# Designing a minibinder against a Bacillaceae stress-induced protein

The target is a stress-induced protein from Bacillaceae.

Target sequence: MKSFEELVNEQMLIMDKLLNMQTELDRYRELEEELRNRKKEQDLLSVQDDIMEMKKELNSIQNIFMQLTERVIESYQTKSSTEKIMHD

Starting binder sequence: QDSSEASALDFETALRLNLEFFRGLLAAAKAKKEDKDADRDPDESEVEVVEGQEDQDFLDTLEQYSSKLEELLDKFEDNKELYFFLFPD

Here is the predicted structure of the unmutated complex.
């Protein structure tokens, strides 16, 4: 059972990864557009495959973020409620 | 109790929920610190210094978390097509 502080730290690591992946995707999209404009077909296909894999990973990490969001909020609310109920 | 609410959160909704929740925690933590200062007796300066460091670490964590959420939300809005196109055309 993880504490609120542990879950917050995990969520911050996930957010760092999401930010990094979004920045990398932006870079690859710019590279894709340049390769398309210069008609570098072999390199374009390779970059498009990389973009597809990055989008799949991004979606997977986003799902983890959404699951942790519920756990983070629940851990704080449960901590506060449990202390009050126990004293009654 | 709506199970679709728990399982149907999309990424943008999760970002906004996180942001609202942690902004509330930050405001409450700041208000608690101000109330403590207003009630403080000069004799309790040494105790406050220790507690003040722990409170400041918590505030720093909340501010860092909120800042990352705002950055993610900005990035998400700028790149929405990336989230809807998992497959090439």
């Amino acid at each position: 059972m993880k504490s609120f502080e542990e879950l917050v730290n995990e969520q911050m690591l996930i957010m760092d990864k999401l930010l990094n992946m979004q920045t990398e995707l932006d870079r690859y999209r710019e590279l894709e557009e340049e390769l398309r404009n210069r008609k570098k077909e072999q390199d374009l296909l390779s970059v498009q495959d990389d973009i597809m894999e990055m989008k799949k990973e991004l979606n997977s990490i986003q799902n983890i973020f959404m699951q942790l969001t519920e756990r983070v909020i629940e851990s704080y609310q449960t901590k506060s409620s449990t202390e009050k109920i126990m004293h009654d | 109790q709506d199970s679709s609410e728990a399982s149907a959160l999309d990424f943008e909704t999760a970002l906004r929920l996180n942001l609202e929740f942690f902004r509330g925690l930050l405001a409450a933590a700041k208000a608690k610190k101000e109330d403590k200062d207003a009630d403080r007796d000069p004799d309790e300066s040494e105790v406050e210094v220790v507690e003040g460091q722990e409170d400041q670490d918590f505030l720093d964590t909340l501010e860092q978390y909120s800042s990352k959420l705002e950055e993610l939300l900005d990035k998400f809005e700028d790149n929405k097509e990336l989230y809807f196109f998992l497959f090439p055309d």

All structures and binding effects described here are computed predictions, and none has been measured.

## Variant 1

L9→R/F11→S/L86→F is predicted to destabilize the complex relative to the starting design, which remains the template. The variant cannot be placed reliably on the target, so only the old contacts offer clues. In the binder's first helix, F11 lies against target L18, Q62, F65 and M66, while loop residue L86 meets target K55 and N59. Replacing a large ring with a small, polar serine plausibly leaves that mostly hydrophobic patch uncovered, though the other edits may contribute.

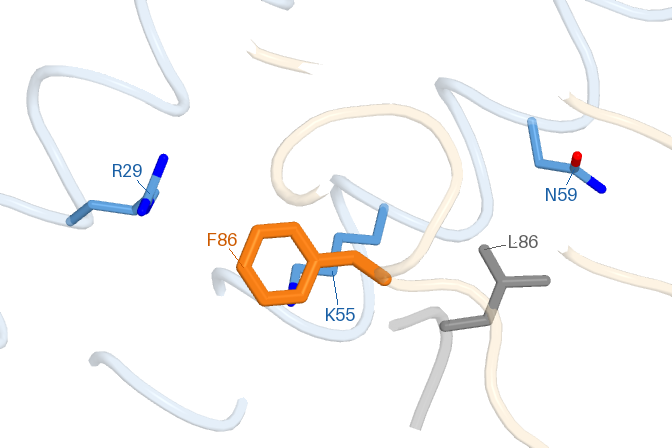
L86→F, overlaid on the earlier pose near target R29, K55 and N59, with the old side chain gray, the new one orange and target residues blue. Only one of the repeated predictions is pictured each time, with dashes for its possible hydrogen bonds; the text counts only contacts that most of the models share.

## Variant 2

A6→I/D10→A/Y65→I outperforms the template in silico and replaces it. In the binder's second helix, isoleucine 65 keeps the tyrosine's contacts with target Q11, M12 and M15 but no longer reaches V8. Binder N18 gains a hydrogen bond to target Q11, perhaps because the smaller side chain leaves room, while binder Y83 loses one to target Q22. Positions 6 and 10 contribute little direct contact before or after.

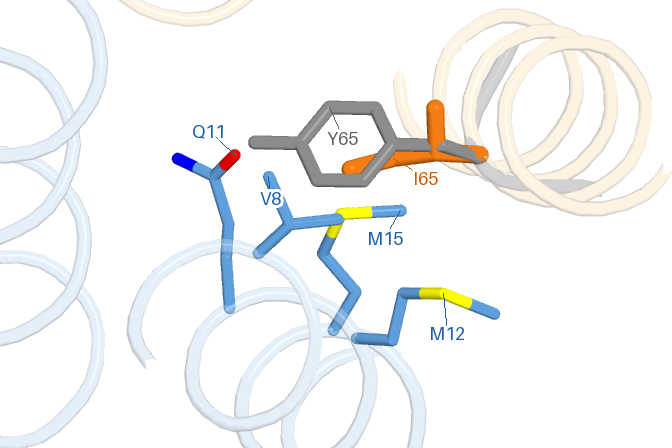
Y65→I beside target V8, Q11, M12 and M15.

## Variant 3

F11→W/K75→R/F87→D/D89→Q comes out ahead in the prediction and becomes the template. Tryptophan 11 covers the same target patch as phenylalanine, with a larger ring. In helix 2, arginine 75 keeps the lysine's contacts with target L19 and Q22, and adds hydrogen bonds to target T23 and the L19 backbone, as suits a guanidinium group with several donors. In the terminal loop, position 87 gives up target M52 and position 89 stays unengaged. The new bonds are a plausible, but not isolated, source of the gain.

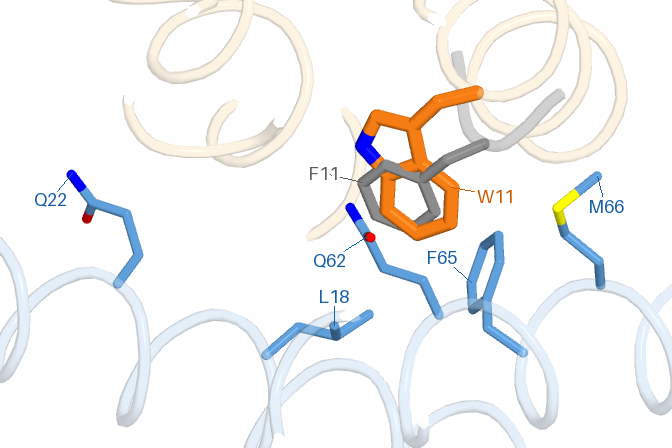
F11→W among target L18, Q22, Q62, F65 and M66.

## Variant 4

With A14→S/T61→I, the prediction is essentially unchanged, and the template stays. Binder A14 rests against target M66, whereas serine only grazes F65, M66 and T69. Position 61 trades contact with target M12 for a faint one with V8. The binder's loop picks up contacts with target M52, K55 and Q62, which may offset these small losses.

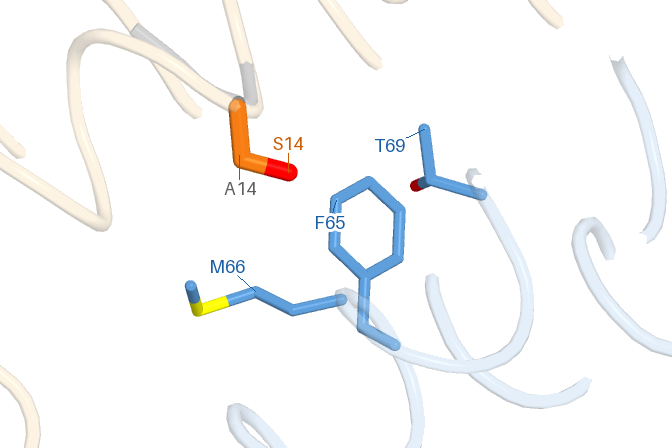
A14→S near target F65, M66 and T69.

## Variant 5

I6→L/N18→D/K68→Q underperforms in silico. Binder K68 lies along target M12, M15 and L19 and forms a salt bridge with D16; neutral glutamine retains only M15. Aspartate 18 keeps the hydrogen bond to target Q11 but loses the one to T69, possibly because it lacks asparagine's donor group. Leucine 6 also drops the contacts that isoleucine makes in this template with target Q62, N63 and M66. Any of these losses could matter.

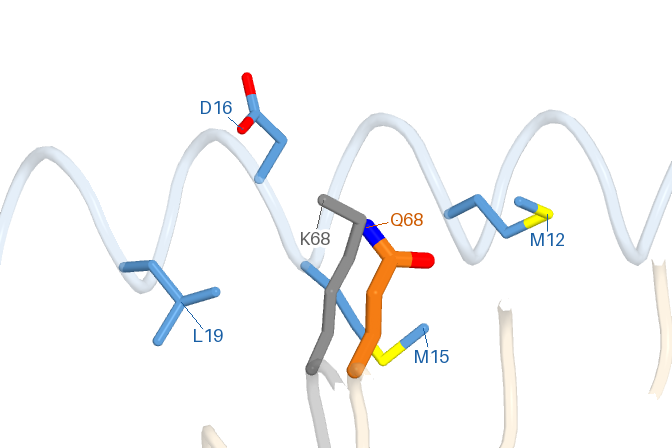
K68→Q facing target M12, M15, D16 and L19.

## Variant 6

The prediction puts A14→F/E71→D/L72→V/F85→L behind the template. Binder L72 spans target M15, L18 and L19, but the shorter valine reaches only L19, and aspartate 71 nearly loses that same leucine. Phenylalanine 14 adds target T69, and leucine 85 settles against target K55 and N59. These additions apparently fail to make up for thinner hydrophobic packing along helix 2 and the loss of binder N18's hydrogen bond to target Q11.

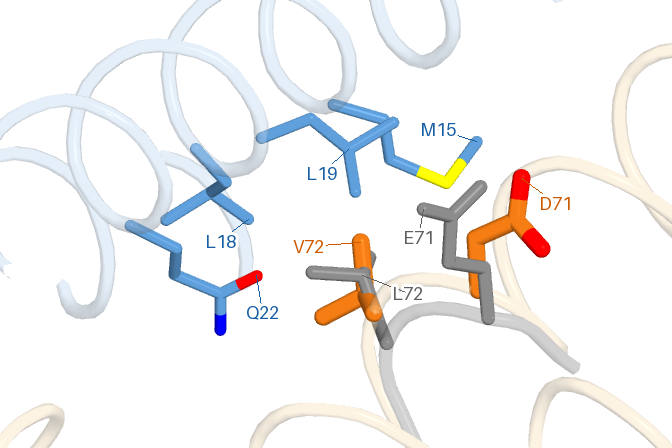
L72→V and E71→D near target M15, L18, L19 and Q22.

## Variant 7

S4→A/R75→Y is predicted to destabilize the complex. Tyrosine 75 still meets target Q22 and makes a hydrogen bond to D26, but it gives up the arginine's bonds to T23 and the L19 backbone. Binder position 4 hardly engages the target in either form, so position 75 is the likelier cause.

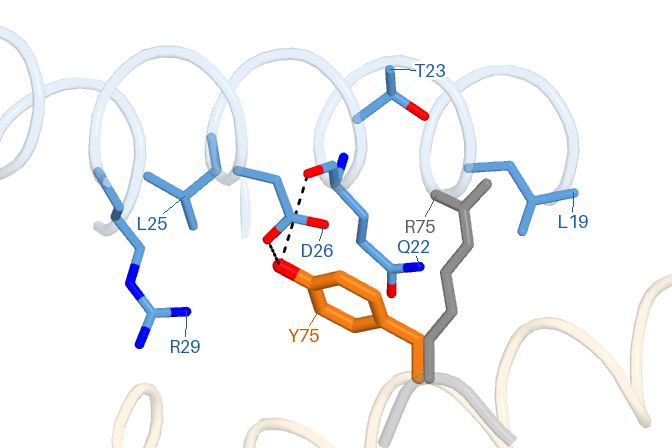
R75→Y with target L19, Q22, T23 and D26.

## Variant 8

In silico, L72→G/R75→F underperforms the template. Glycine 72 has no side chain to cover target M15, L18 and L19, and it tends to weaken helices as well. Phenylalanine 75 touches target Q22 but cannot replace the arginine's hydrogen bonds. A hydrophobic anchor and a polar one disappear together, so their costs cannot be separated.

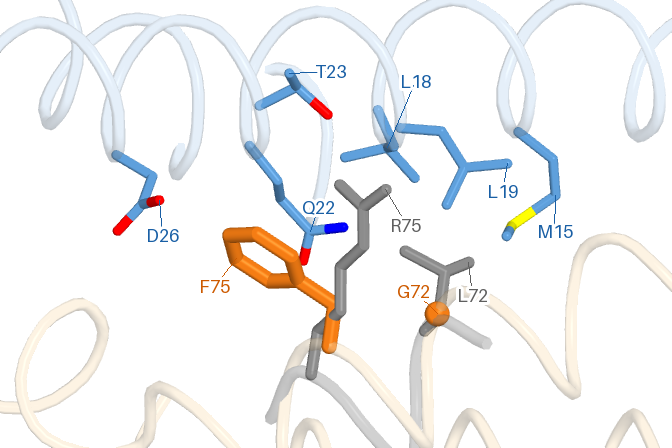
R75→F and L72→G opposite target M15, L18, L19, Q22 and T23.

## Variant 9

L69→F/R75→K/L82→Y/L86→F comes out behind in the prediction. Lysine 75 preserves the charge yet retains only contact with target L19, suggesting that arginine's reach and hydrogen bonding matter beyond charge. Tyrosine 82 loses the leucine's fit against target L25, D26 and R29, and phenylalanine 86 finds no lasting partner. Phenylalanine 69 adds target Q11 to M15 and F65, but binder N18 loses its hold on target F65 and its bond to T69, perhaps through crowding.

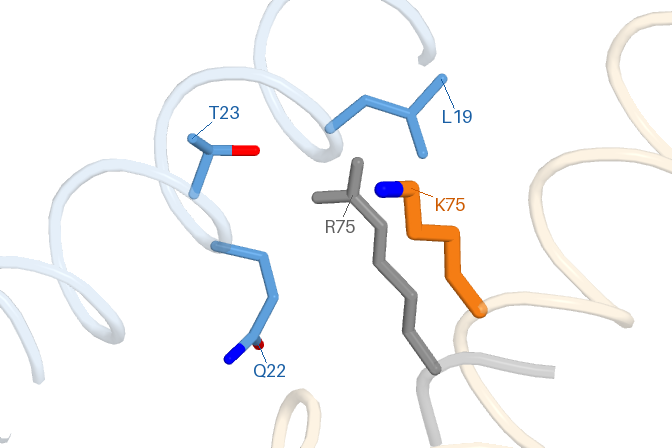
R75→K beside target L19, Q22 and T23.

## Variant 10

S4→A/F85→E is predicted to stabilize the complex and is carried forward as the template. The contacts explain little. Alanine 4 makes no lasting contact, and loop position 85 only brushes target K55 before and after. Neighbouring binder F84 gains target Q62, while binder I6 loses Q62 and N63. Glutamate may suit an exposed spot near a lysine better than phenylalanine does, but no salt bridge is modelled.

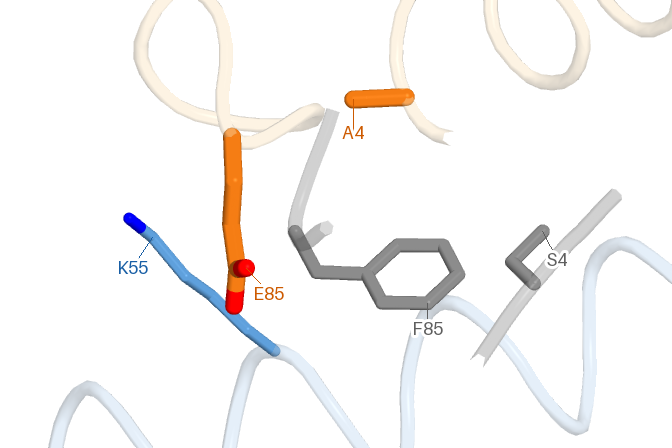
F85→E and S4→A, with the old binder overlaid on the new pose and target K55 shown.

## Variant 11

A10→E/F22→T/I65→V/F84→L underperforms by a wide margin in silico. Binder F22, in helix 1, contacts target V8, which threonine cannot reach. Valine 65 keeps target M12 and M15 but loses Q11, and leucine 84 lets go of target Q62. Position 10 stays marginal. Removing this much nonpolar bulk probably loosens the interface, and may disturb the binder's own core too.

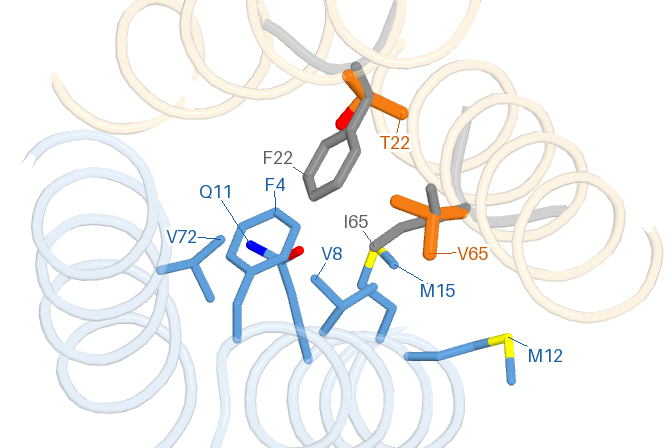
I65→V and F22→T near target F4, V8, Q11, M12, M15 and V72.

## Variant 12

I65→V/L82→K is predicted to destabilize the complex greatly. Valine 65 again loses target Q11. In the template, binder L82 sits against target L25, D26 and R29, and its backbone forms a hydrogen bond with target K55. Lysine keeps only a glancing contact with R29. A positive charge near that arginine and K55 is a plausible liability.

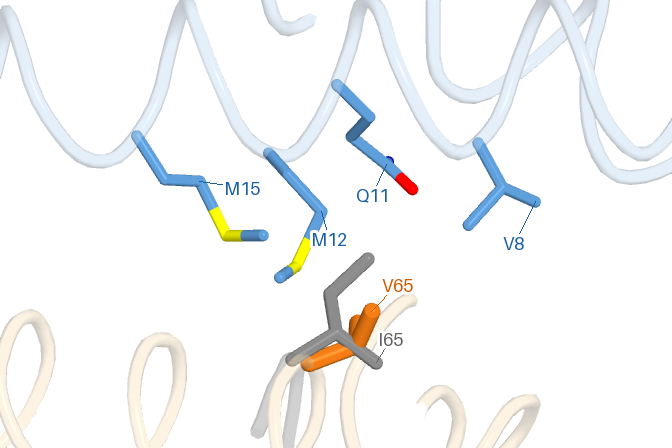
I65→V facing target V8, Q11, M12 and M15.

## Variant 13

I65→Y/E71→L falls behind the template in the prediction. Leucine 71 touches target L19, as glutamate does. The restored tyrosine regains target V8, but binder N18 loses its hydrogen bond to target Q11. This mirrors variant 2 and suggests that a bulky ring at 65 interferes with that bond, although neither variant changes position 65 alone.

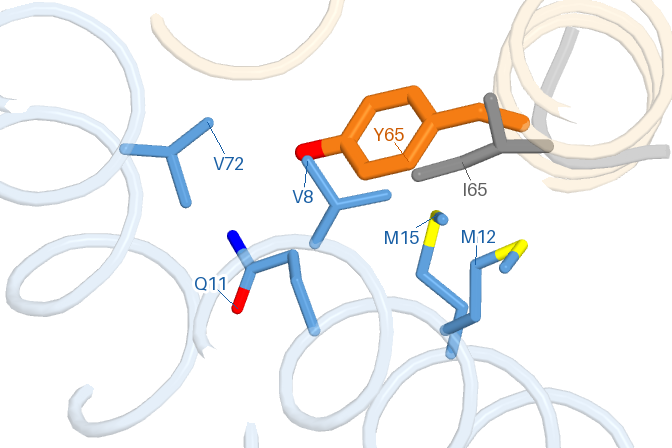
I65→Y among target V8, Q11, M12, M15 and V72.

## Variant 14

For F21→L/L69→I/L72→A/E85→R, the in silico result is underperformance. Leucine 21 keeps target F4 and Y76 but loses I73, isoleucine 69 loses target F65, and alanine 72 only skims target M15 and L19. Arginine 85 loses the faint contact with target K55. Poorer hydrophobic coverage by both binder helices is the simplest reading.

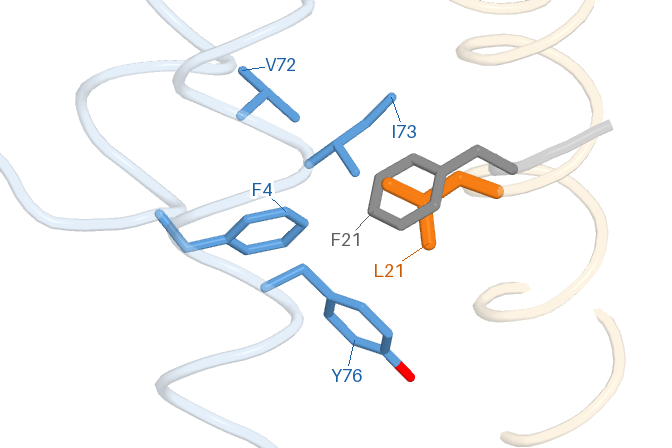
F21→L beside target F4, V72, I73 and Y76.

## Variant 15

L17→N/Q64→A/E71→K/Y83→E is predicted to destabilize the complex. Binder Y83 nestles among target Q22, L25 and L58 and forms a hydrogen bond with D26. Glutamate gives this up and brings a negative charge close to that aspartate, which should be repulsive. Polar asparagine 17 also abandons target I73, and alanine 64 nearly loses target M12. Lysine 71 preserves contact with target L19.

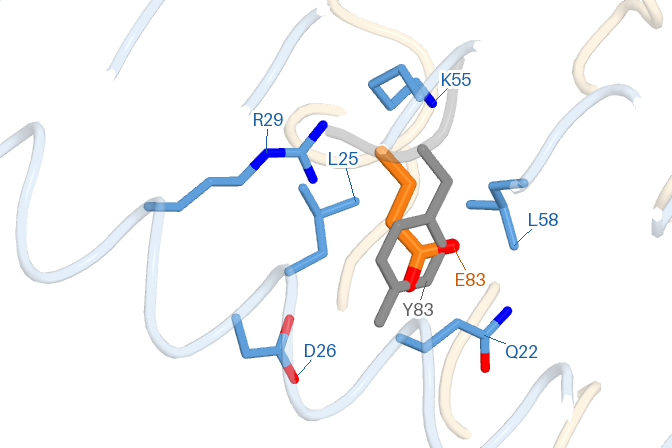
Y83→E near target Q22, L25, D26 and L58.

## Variant 16

T61→I/I65→V comes out level with the template, which is retained. Position 61 remains at the fringe of target V8 and M12. Valine 65 loses target Q11 once more, while binder F22 picks it up. Unless isoleucine 61 compensates, valine is tolerable here, which points to the accompanying edits as the main causes of the large setbacks in variants 11 and 12.

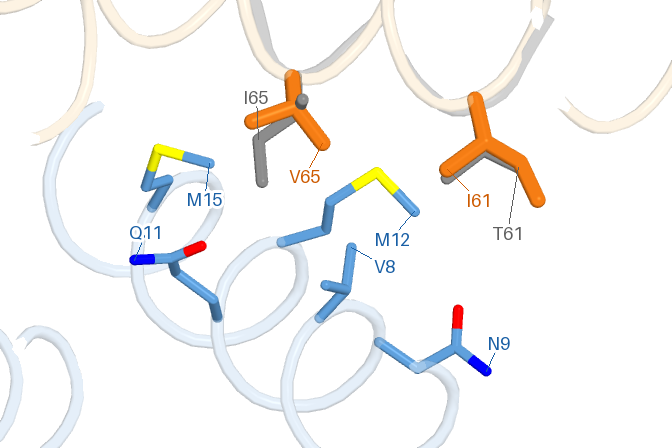
I65→V and T61→I opposite target V8, N9, Q11, M12 and M15.

## Variant 17

F22→L/L69→M/L72→I comes out far behind in the prediction, conservative as the edits look. Methionine 69 keeps target M15 and F65, and isoleucine 72 keeps target M15 and L19 while adding L18. Leucine 22, however, loses target V8, and other helix 1 residues lose contacts with target F65, M66 and I73. Both variants that replace F22 fare very poorly, suggesting that its ring helps position this helix.

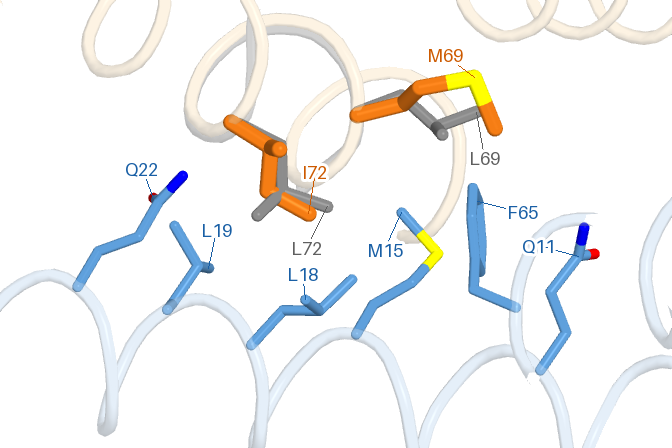
L72→I and L69→M against target M15, L18, L19 and F65.

## Variant 18

A large destabilization of the complex is predicted for L17→F/R75→G. Phenylalanine 17 keeps target I73 and adds T69. Glycine 75 forfeits the arginine's hydrogen bonds and its contact with target L19, remaining only faintly in touch with Q22. That loss, along with a more flexible helix, probably dominates.

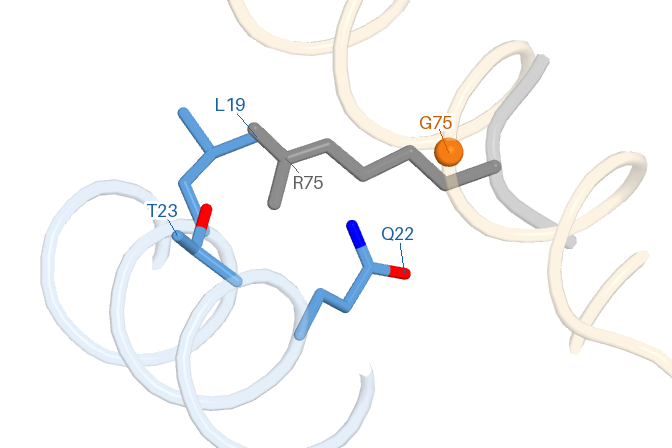
R75→G facing target L19, Q22 and T23.

## Variant 19

F58→N/L82→V performs on a par with the template in silico, so the template stands. Asparagine 58 gives up target F4, which binder F21 and L25 also cover in the template. Valine 82 keeps only target R29. These contacts seem dispensable, so the trouble with lysine at 82 more likely reflects its charge than lost packing.

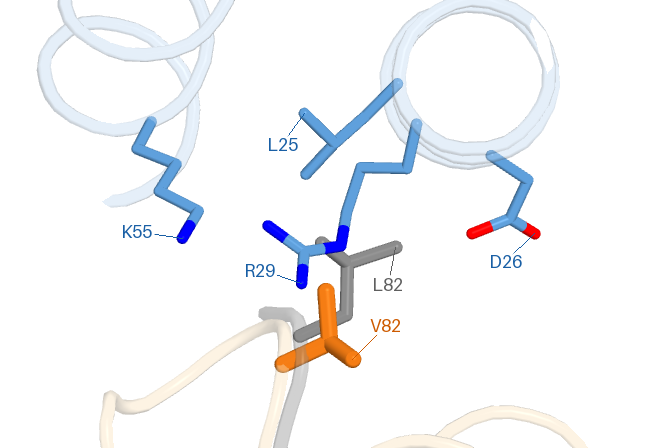
L82→V near target L25, D26, R29 and K55.

## The final design

The best design overall is variant 10, which carries S4→A/A6→I/D10→A/F11→W/Y65→I/K75→R/F85→E/F87→D/D89→Q. It far outperforms the starting design in silico, and its interface is predicted with confidence.

Final binder sequence: QDSAEISALAWETALRLNLEFFRGLLAAAKAKKEDKDADRDPDESEVEVVEGQEDQDFLDTLEQISSKLEELLDRFEDNKELYFELDPQ

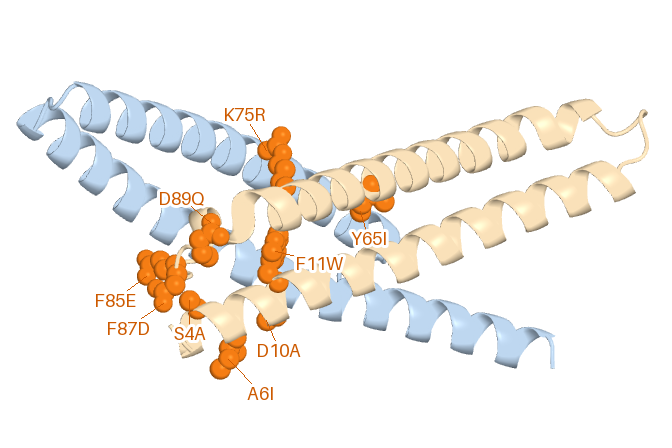
The final complex, with the target pale blue, the binder pale orange and side chains that differ from the start as orange spheres.

## What the target asks of a binder

The predictions favor two helices covering the target's long hydrophobic face, although combined edits make each preference an inference. In binder helix 1, they favor a large aromatic at 11 against target L18, F65 and M66, leucine at 17 against target I73, and phenylalanines at 21 and 22 toward target F4, Y76 and V8. In helix 2, they favor a compact aliphatic residue at 65 and leucines at 69 and 72, around target M12, M15, L19 and F65.

The preferred polar partners are binder N18 for target Q11 and T69, binder K68 for target D16, binder R75 for target T23 and the L19 backbone, and binder Y83 for target D26. Binder positions 58 and 61 appear more forgiving, and 82 accepts leucine or valine.

The predictions argue against shrinking the side chains at binder positions 11, 21, 22 and 72, replacing R75 even with lysine, and placing like charges together, such as lysine 82 near target R29 or glutamate 83 near target D26.